A loop phenylalanine is the most distinctive residue of this site, which also includes two other phenylalanines and two arginines. The target is a restriction endonuclease type IV Mrr domain-containing protein from Catenulispora, possibly a single domain of it, and the binder is a nanobody. All structures and outcomes are computed, with none measured in an assay.

Target: MSDALMWSPNNGSGSEATVVEVFSKWLAEQGWELTRLPAHGDYPDIDARHPDGRRLVVEAKGFTRDSSTDLDAGYGQLLRRMKGEPATTYALVVAGTVVRFAQRVPSEVRSALGISLYTVDFTGKVALVDGSPL

Starting binder: EVQLVESGGGLVQAGESLRLSCAASGSIAGYDFLGWYRQPPGKQREGVAAIYGDGNIQYAESVKGRFAISKANAKNTVYLQMNSLRPEDTAVYYCKVILDFEEYWGQGTQVTVSS

Predicted starting complex, target first:
Amino acid sequence: MSDALMWSPNNGSGSEATVVEVFSKWLAEQGWELTRLPAHGDYPDIDARHPDGRRLVVEAKGFTRDSSTDLDAGYGQLLRRMKGEPATTYALVVAGTVVRFAQRVPSEVRSALGISLYTVDFTGKVALVDGSPL
Amino acid sequence: EVQLVESGGGLVQAGESLRLSCAASGSIAGYDFLGWYRQPPGKQREGVAAIYGDGNIQYAESVKGRFAISKANAKNTVYLQMNSLRPEDTAVYYCKVILDFEEYWGQGTQVTVSS
């Protein structure tokens, strides 16, 4: 199998790794500086800081056979990280193929919790579903 | 196992239209994803158009307004109507279907648009 066919984000299954890579690149293009995180431990999928003083904590979910359960777990992971740190916002970023599972939590509930929902679509484009734009 | 057979590619002049078809060997009614991708010469494969399992349709920005994806469940076929073709649309076009979390690809069909 050619490497060119395997490495395009647009050709993948929407794995979590692909979602993280695409969203991280999108953040960097907007001036966010990504914190280098250990490979193991209880860390968010993305931890980013902006020169204007903002911090963004992100959980990413891709397409899997367990996507329904994985999306619910993503909300739990974000909730555990909400420690009241100043200038910190929270986001769930998901592959477009699984956004419906994230939306089982109503947008009003995400808003009350301060969680923005993003997708990475099949073209590798990032879109805000609801919440605060960056 | 589902097999996908693409057809409708060929050589056309800029401004002309083509319709691609992707016939599946089994039912696509329970799809998680239906999509078209393309690989231009010397470039990575890129997404063109998709229908998600919830029915949401998305297009690459470069083809919006010119291309239309559709399906006929009764025929287990996915279509790509390509209008106002440009030389930069030259590529091998691939159909992708996800059924029950399994990913299937067609063999690809060549589309060449001459100026």

Numbering is sequential along each chain and follows no antibody scheme. Initially, binder Phe33, Tyr37, Ala50 and Gln58 gather around target Phe122, while CDR3 lies against target Phe63 and Arg65. Each variant is compared with the baseline, the best design so far.

## Variant 1: F33Q+A50M

Following F33Q+A50M, the binder is predicted to bind more weakly. Phe33 in CDR1 and Ala50 in CDR2 both pack against target Phe122, and Phe33 also meets Thr97. The variant has no reliable pose. Losing a ring or crowding Phe122 with methionine could each be responsible.

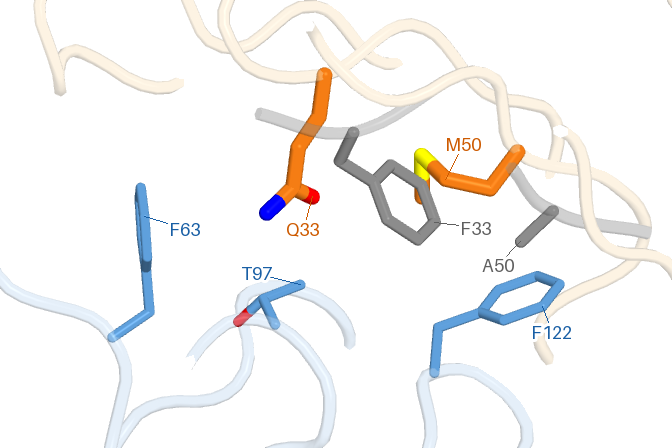
F33Q+A50M near target Phe63, Thr97 and Phe122, with old side chains gray, new ones orange and target residues blue. These views use one predicted model apiece and draw its polar contacts as dashes; only those that persist from model to model count as bonds in the text.

## Variant 2: D32N+N56R

Carrying D32N+N56R, the binder outperforms the baseline in predicted binding. In CDR1, Asn32 stays against target Phe63 but gives up the aspartate's salt bridge to Arg100. In CDR2, Asn56 has no stable contact, whereas the longer Arg56 hydrogen-bonds to the backbone of target Gly96. That bond may outweigh the lost bridge, though neither change is isolated. Both carry forward.

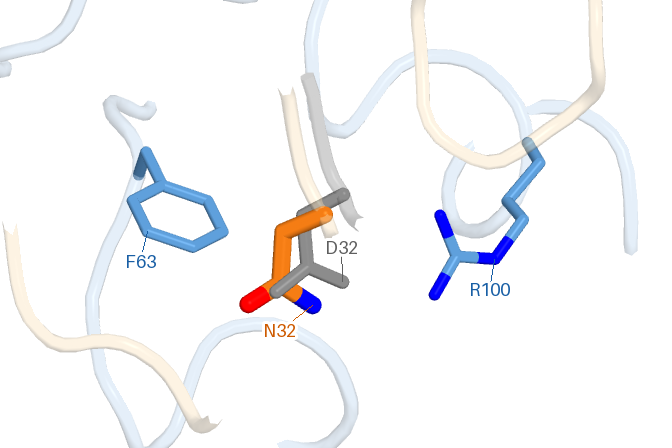
D32N near target Phe63 and Arg100.

## Variant 3: F101I+E103Q

Once F101I+E103Q is introduced in CDR3, the nanobody becomes a weaker binder in the prediction. Binder residue 101 keeps target Arg65 but loses Phe63, and residue 103 grazes Ser13 instead of Asn11. Binder Tyr37 and Tyr52 stop packing on target Phe122, and the Glu102 bridge to target Arg65 breaks. These scattered losses cannot be assigned to either change.

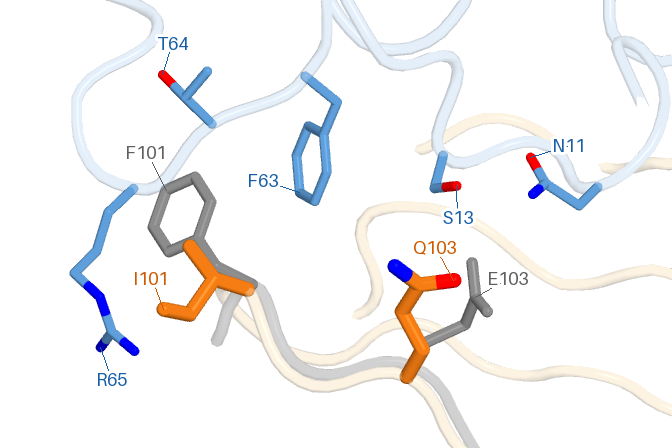
F101I+E103Q near target Asn11, Ser13, Phe63 and Arg65.

## Variant 4: A29S+Q58V+E102D

Once A29S+Q58V+E102D is made, the modelled interaction is strengthened. Ser29 in CDR1, like alanine, makes no stable contact. Val58 in CDR2 still meets target Asp121 and Phe122, and Asp102 in CDR3 retains the bridge to Arg65.

The pose shifts, however. The binder's Tyr31 backbone now bonds to target Arg100, Tyr52 reaches Asp121 and Asp54 meets Val99. Binder Asn32 leaves target Phe63, while Phe33 and Tyr37 leave Phe122. The gain may come from this reseating, and all three changes join the baseline.

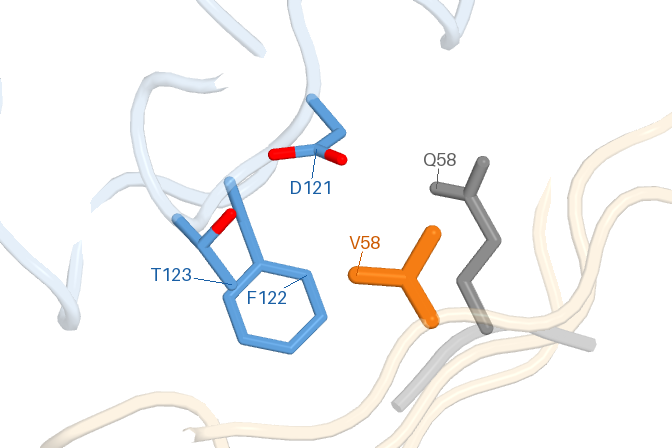
Q58V near target Asp121, Phe122 and Thr123.

## Variant 5: V58N+I98F+F101L

For predicted binding, V58N+I98F+F101L is strongly detrimental. In the baseline, Val58 rests on target Asp121 and Phe122, CDR3 Ile98 on Phe63 and Thr97, and binder Phe101 on target Arg65, Ser67, Ser68 and Phe101. No dependable pose emerges. Added polarity at 58, added bulk at 98 or altered shape at 101 could spoil this packing.

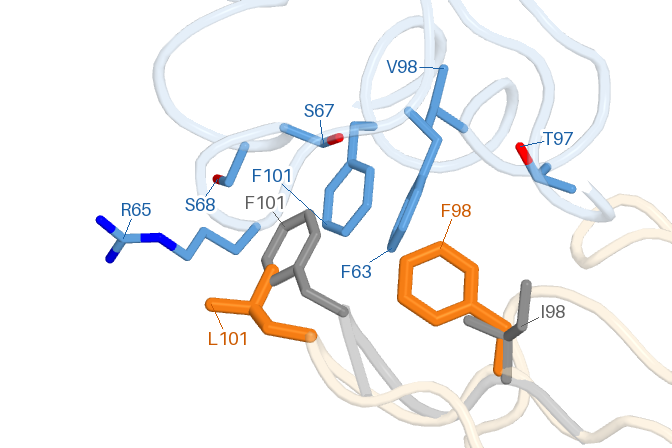
I98F+F101L near target Phe63, Arg65, Thr97 and Phe101.

## Variant 6: N32R+F101L

Following N32R+F101L, predicted binding is much weaker. Asn32 only brushes target Gly96, Thr97, Arg100 and Phe101, whereas Arg32 packs against that phenylalanine. Leu101 keeps target Arg65 and Phe101 but loses both serines. Binder Phe33 gains packing on target Phe122 as Tyr52 loses it, suggesting a disturbed fit beyond the changed residues.

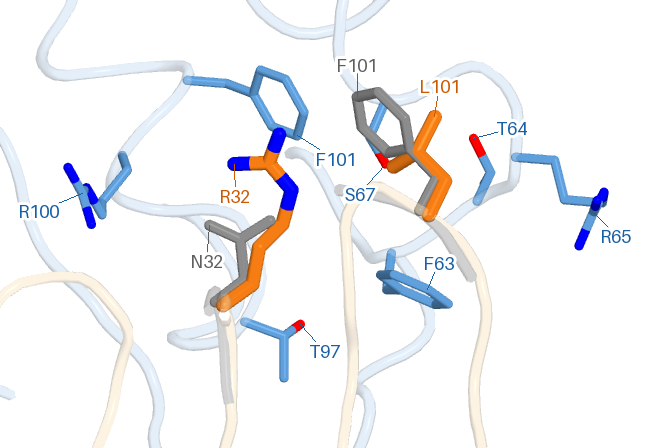
N32R+F101L near target Arg65, Ser67, Arg100 and Phe101.

## Variant 7: Y52T+R56D+Y59L

With Y52T+R56D+Y59L in CDR2, the binder falls far below the baseline in predicted binding and has no reliable pose. Tyr52 spans target Gly96, Thr97, Asp121 and Phe122 and bonds to the Phe122 backbone. Baseline Arg56 bonds to target Thr119, while Tyr59 only skims Phe122 and Thr123. Threonine probably lacks the tyrosine's reach, and Asp56 may repel target Asp121.

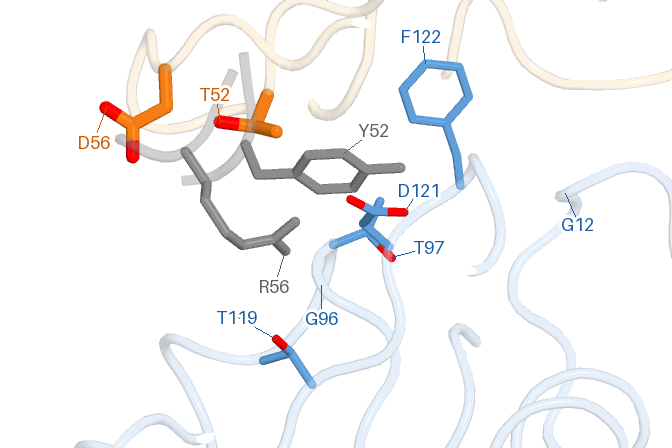
Y52T+R56D near target Gly96, Thr119, Asp121 and Phe122.

## Variant 8: R56S+I98V

Once R56S+I98V is introduced, the nanobody is predicted to be a much weaker binder. Ser56 loses the bond to target Thr119, and Val98 keeps Phe63 but loses Thr97. Binder Phe33 again replaces Tyr52 in packing on target Phe122. Both new side chains are shorter, so lost reach is a plausible cause.

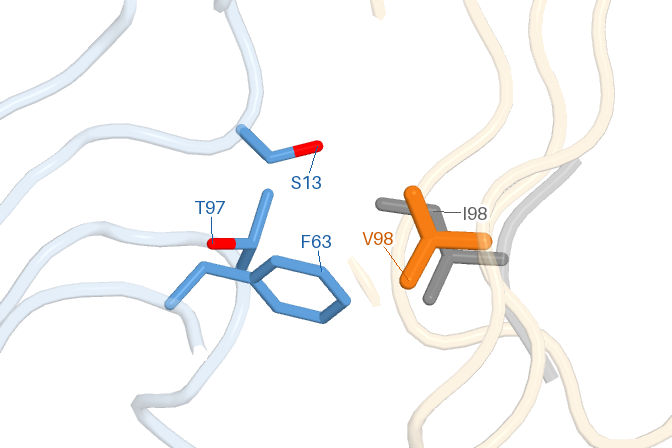
I98V near target Ser13, Phe63 and Thr97.

## Variant 9: N32Y+R56L+F101V

Once N32Y+R56L+F101V is made, the computed interaction is severely undermined, and the pose is uncertain. Tyrosine adds bulk where Asn32 lightly touches the target, and leucine cannot reproduce the Arg56 bond to target Thr119. Valine offers less surface to target Arg65 and Phe101. Any of these could contribute.

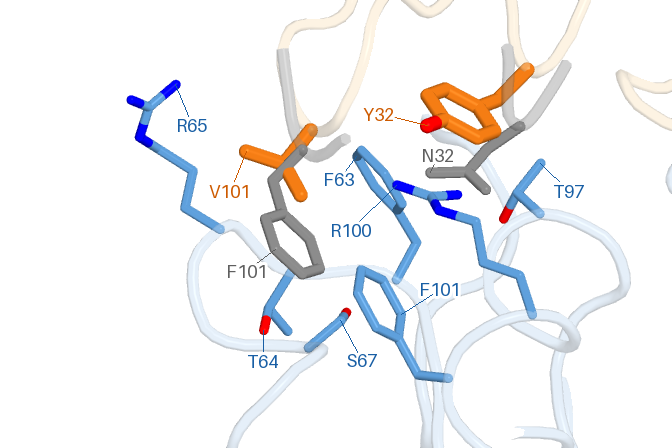
N32Y+F101V near target Arg65, Thr97, Arg100 and Phe101.

## Variant 10: E103L

For binding to the target, E103L is predicted to be detrimental. Glu103 in CDR3 hydrogen-bonds to target Ser13 and packs against Phe63, while leucine only grazes both. This lone change suggests that a polar tip holds the side chain in place, and that hydrophobicity is no substitute.

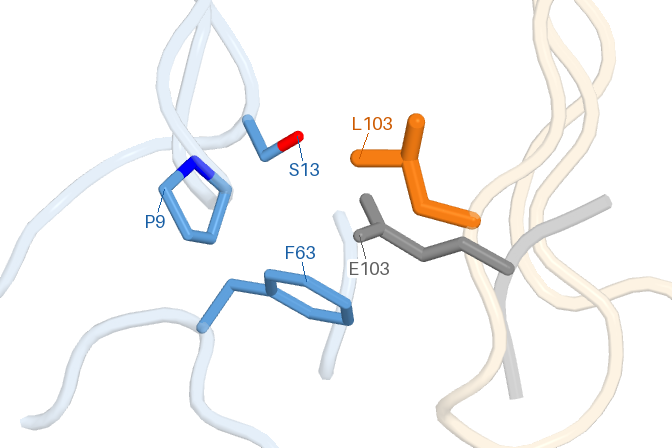
E103L near target Pro9, Ser13 and Phe63.

## Variant 11: F33R+Y52N

Following F33R+Y52N, the binder is expected to bind far more weakly. Phe33 covers target Thr97, and Tyr52 bridges Gly96, Thr97, Asp121 and Phe122. With both rings replaced by polar groups, no trustworthy pose is found, plausibly because too little packing surface remains.

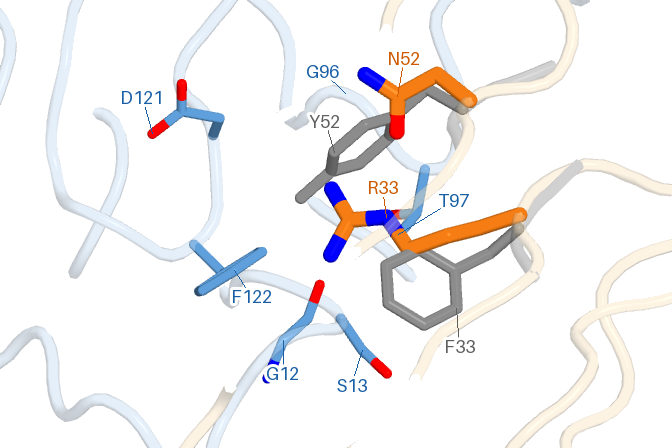
F33R+Y52N near target Thr97, Asp121 and Phe122, with the variant laid onto the earlier design's pose.

## Variant 12: G30S+N32R+Y59F

Carrying G30S+N32R+Y59F, the binder greatly underperforms the baseline in modelled binding. Ser30 loses the backbone bond that CDR1 Gly30 makes to target Arg100, Arg32 packs on target Phe101, and Phe59 only skims Thr123. The binder also loses the Tyr31 bond to Arg100, the Arg56 bond to Thr119 and Tyr52 packing on Phe122.

New packing by binder Phe33 and Tyr37 on target Phe122, and by binder Phe101 on target Phe63, apparently fails to compensate. Either CDR1 change may distort that loop.

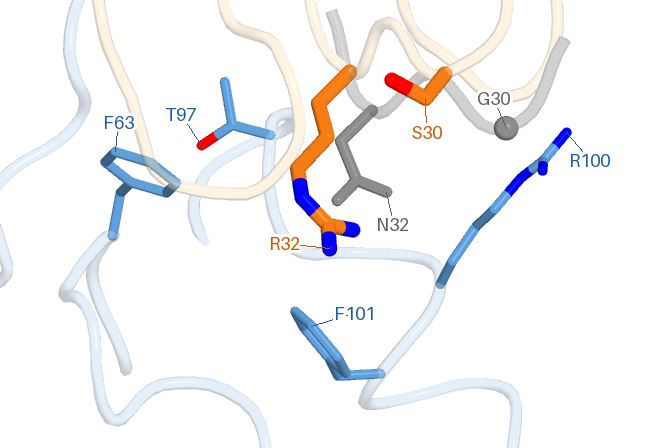
G30S+N32R near target Thr97, Arg100 and Phe101.

## Variant 13: F101I

Once F101I is introduced alone, the nanobody becomes a tighter binder in the prediction. Ile101 retains target Arg65 and Phe101 but drops Ser67 and Ser68, and binder Asp102 loses its bridge to Arg65. These contacts do not explain the gain. The poorer result in variant 3 may reflect E103Q or the earlier pose. F101I enters the baseline.

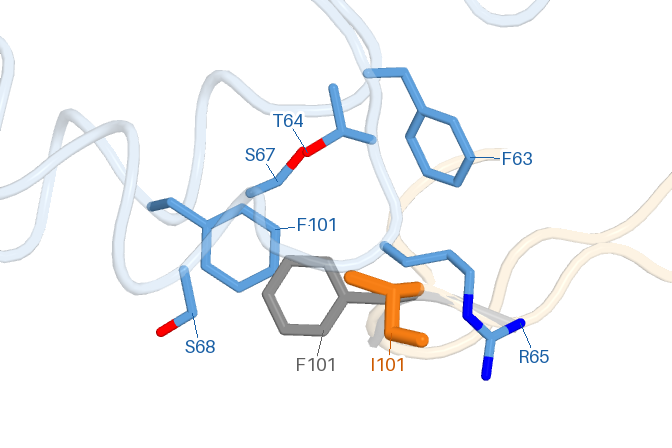
F101I near target Arg65, Ser67, Ser68 and Phe101.

## Variant 14: N32K

Once N32K is made, the predicted interaction is badly undermined. Unlike the lightly touching asparagine, Lys32 packs on target Phe63 and brings positive charge close to Arg100. The pose shifts, breaking the binder's Gly30 and Tyr31 bonds to Arg100 and Tyr52 packing on Asp121. Charge repulsion is a likely cause, unrelieved by binder Phe33 and Tyr37 returning to target Phe122 or Arg56 bonding to Gly96.

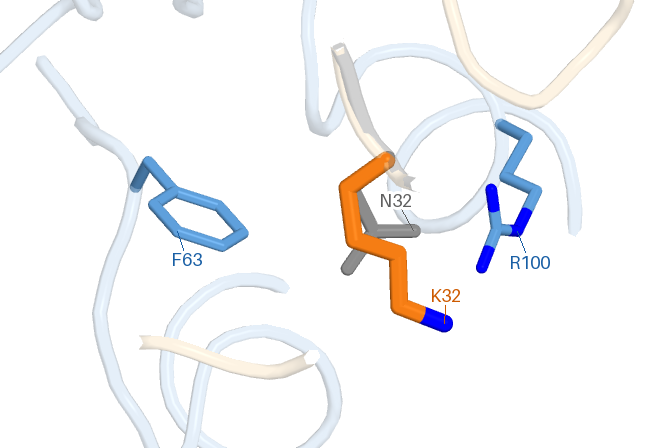
N32K near target Phe63 and Arg100, with the old binder laid onto the new pose.

## Variant 15: Y31A+G53R

For modelled binding, Y31A+G53R is highly detrimental. Ala31 loses its backbone bond to target Arg100. In CDR2, Gly53 barely meets that arginine, whereas Arg53 presses a like charge against it. The pose shifts, and the binder loses the Gly30 bond and Tyr52 packing on target Asp121 and Phe122. Binder Asn32 gains a bond to Arg100, and Phe33 and Tyr37 regain Phe122. Repulsion may contribute, although Y31A is not tested separately.

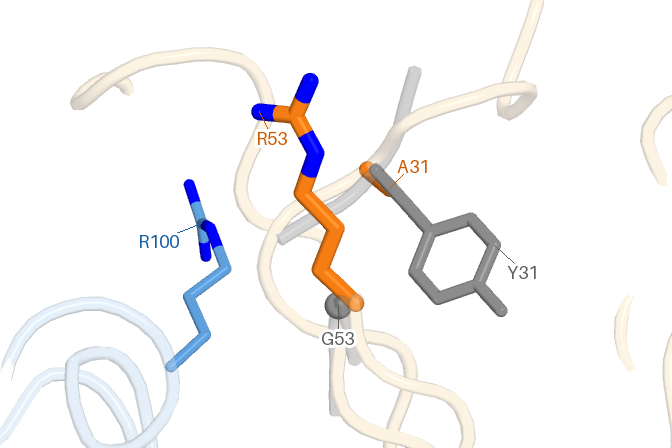
Y31A+G53R near target Arg100, with the old binder laid onto the new pose.

## What the predictions favor

The best design is variant 13, carrying A29S+D32N+N56R+Q58V+F101I+E102D. It has a confidently modelled interface and is predicted to bind far better than the start.

Final binder: EVQLVESGGGLVQAGESLRLSCAASGSISGYNFLGWYRQPPGKQREGVAAIYGDGRIVYAESVKGRFAISKANAKNTVYLQMNSLRPEDTAVYYCKVILDIDEYWGQGTQVTVSS

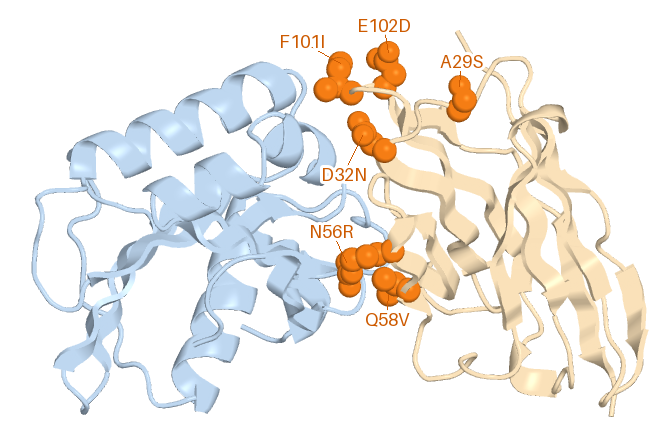
The final complex, with the target pale blue, the binder pale orange and side chains that differ from the start as orange spheres.

Around target Phe122, the predictions favor a tyrosine at binder position 52 for packing and backbone bonding, with compact Ala50 and Val58 alongside and aromatic Phe33 on target Thr97. Position 56 appears to suit arginine, which forms a salt bridge with target Asp121 in the final design.

Target Arg100 is best met by the binder's Gly30 and Tyr31 backbone, with neutral Asn32 nearby. In CDR3, the favored residues are Ile98 against target Phe63 and Thr97, Ile101 against target Arg65 and Phe101, and polar Glu103 bonding to target Ser13.

Single changes argue against lysine at binder position 32 and leucine at 103. Combined changes suggest, less directly, avoiding other positive charges near target Arg100, removal of the rings at 33 and 52, and shorter side chains at 56 and 98.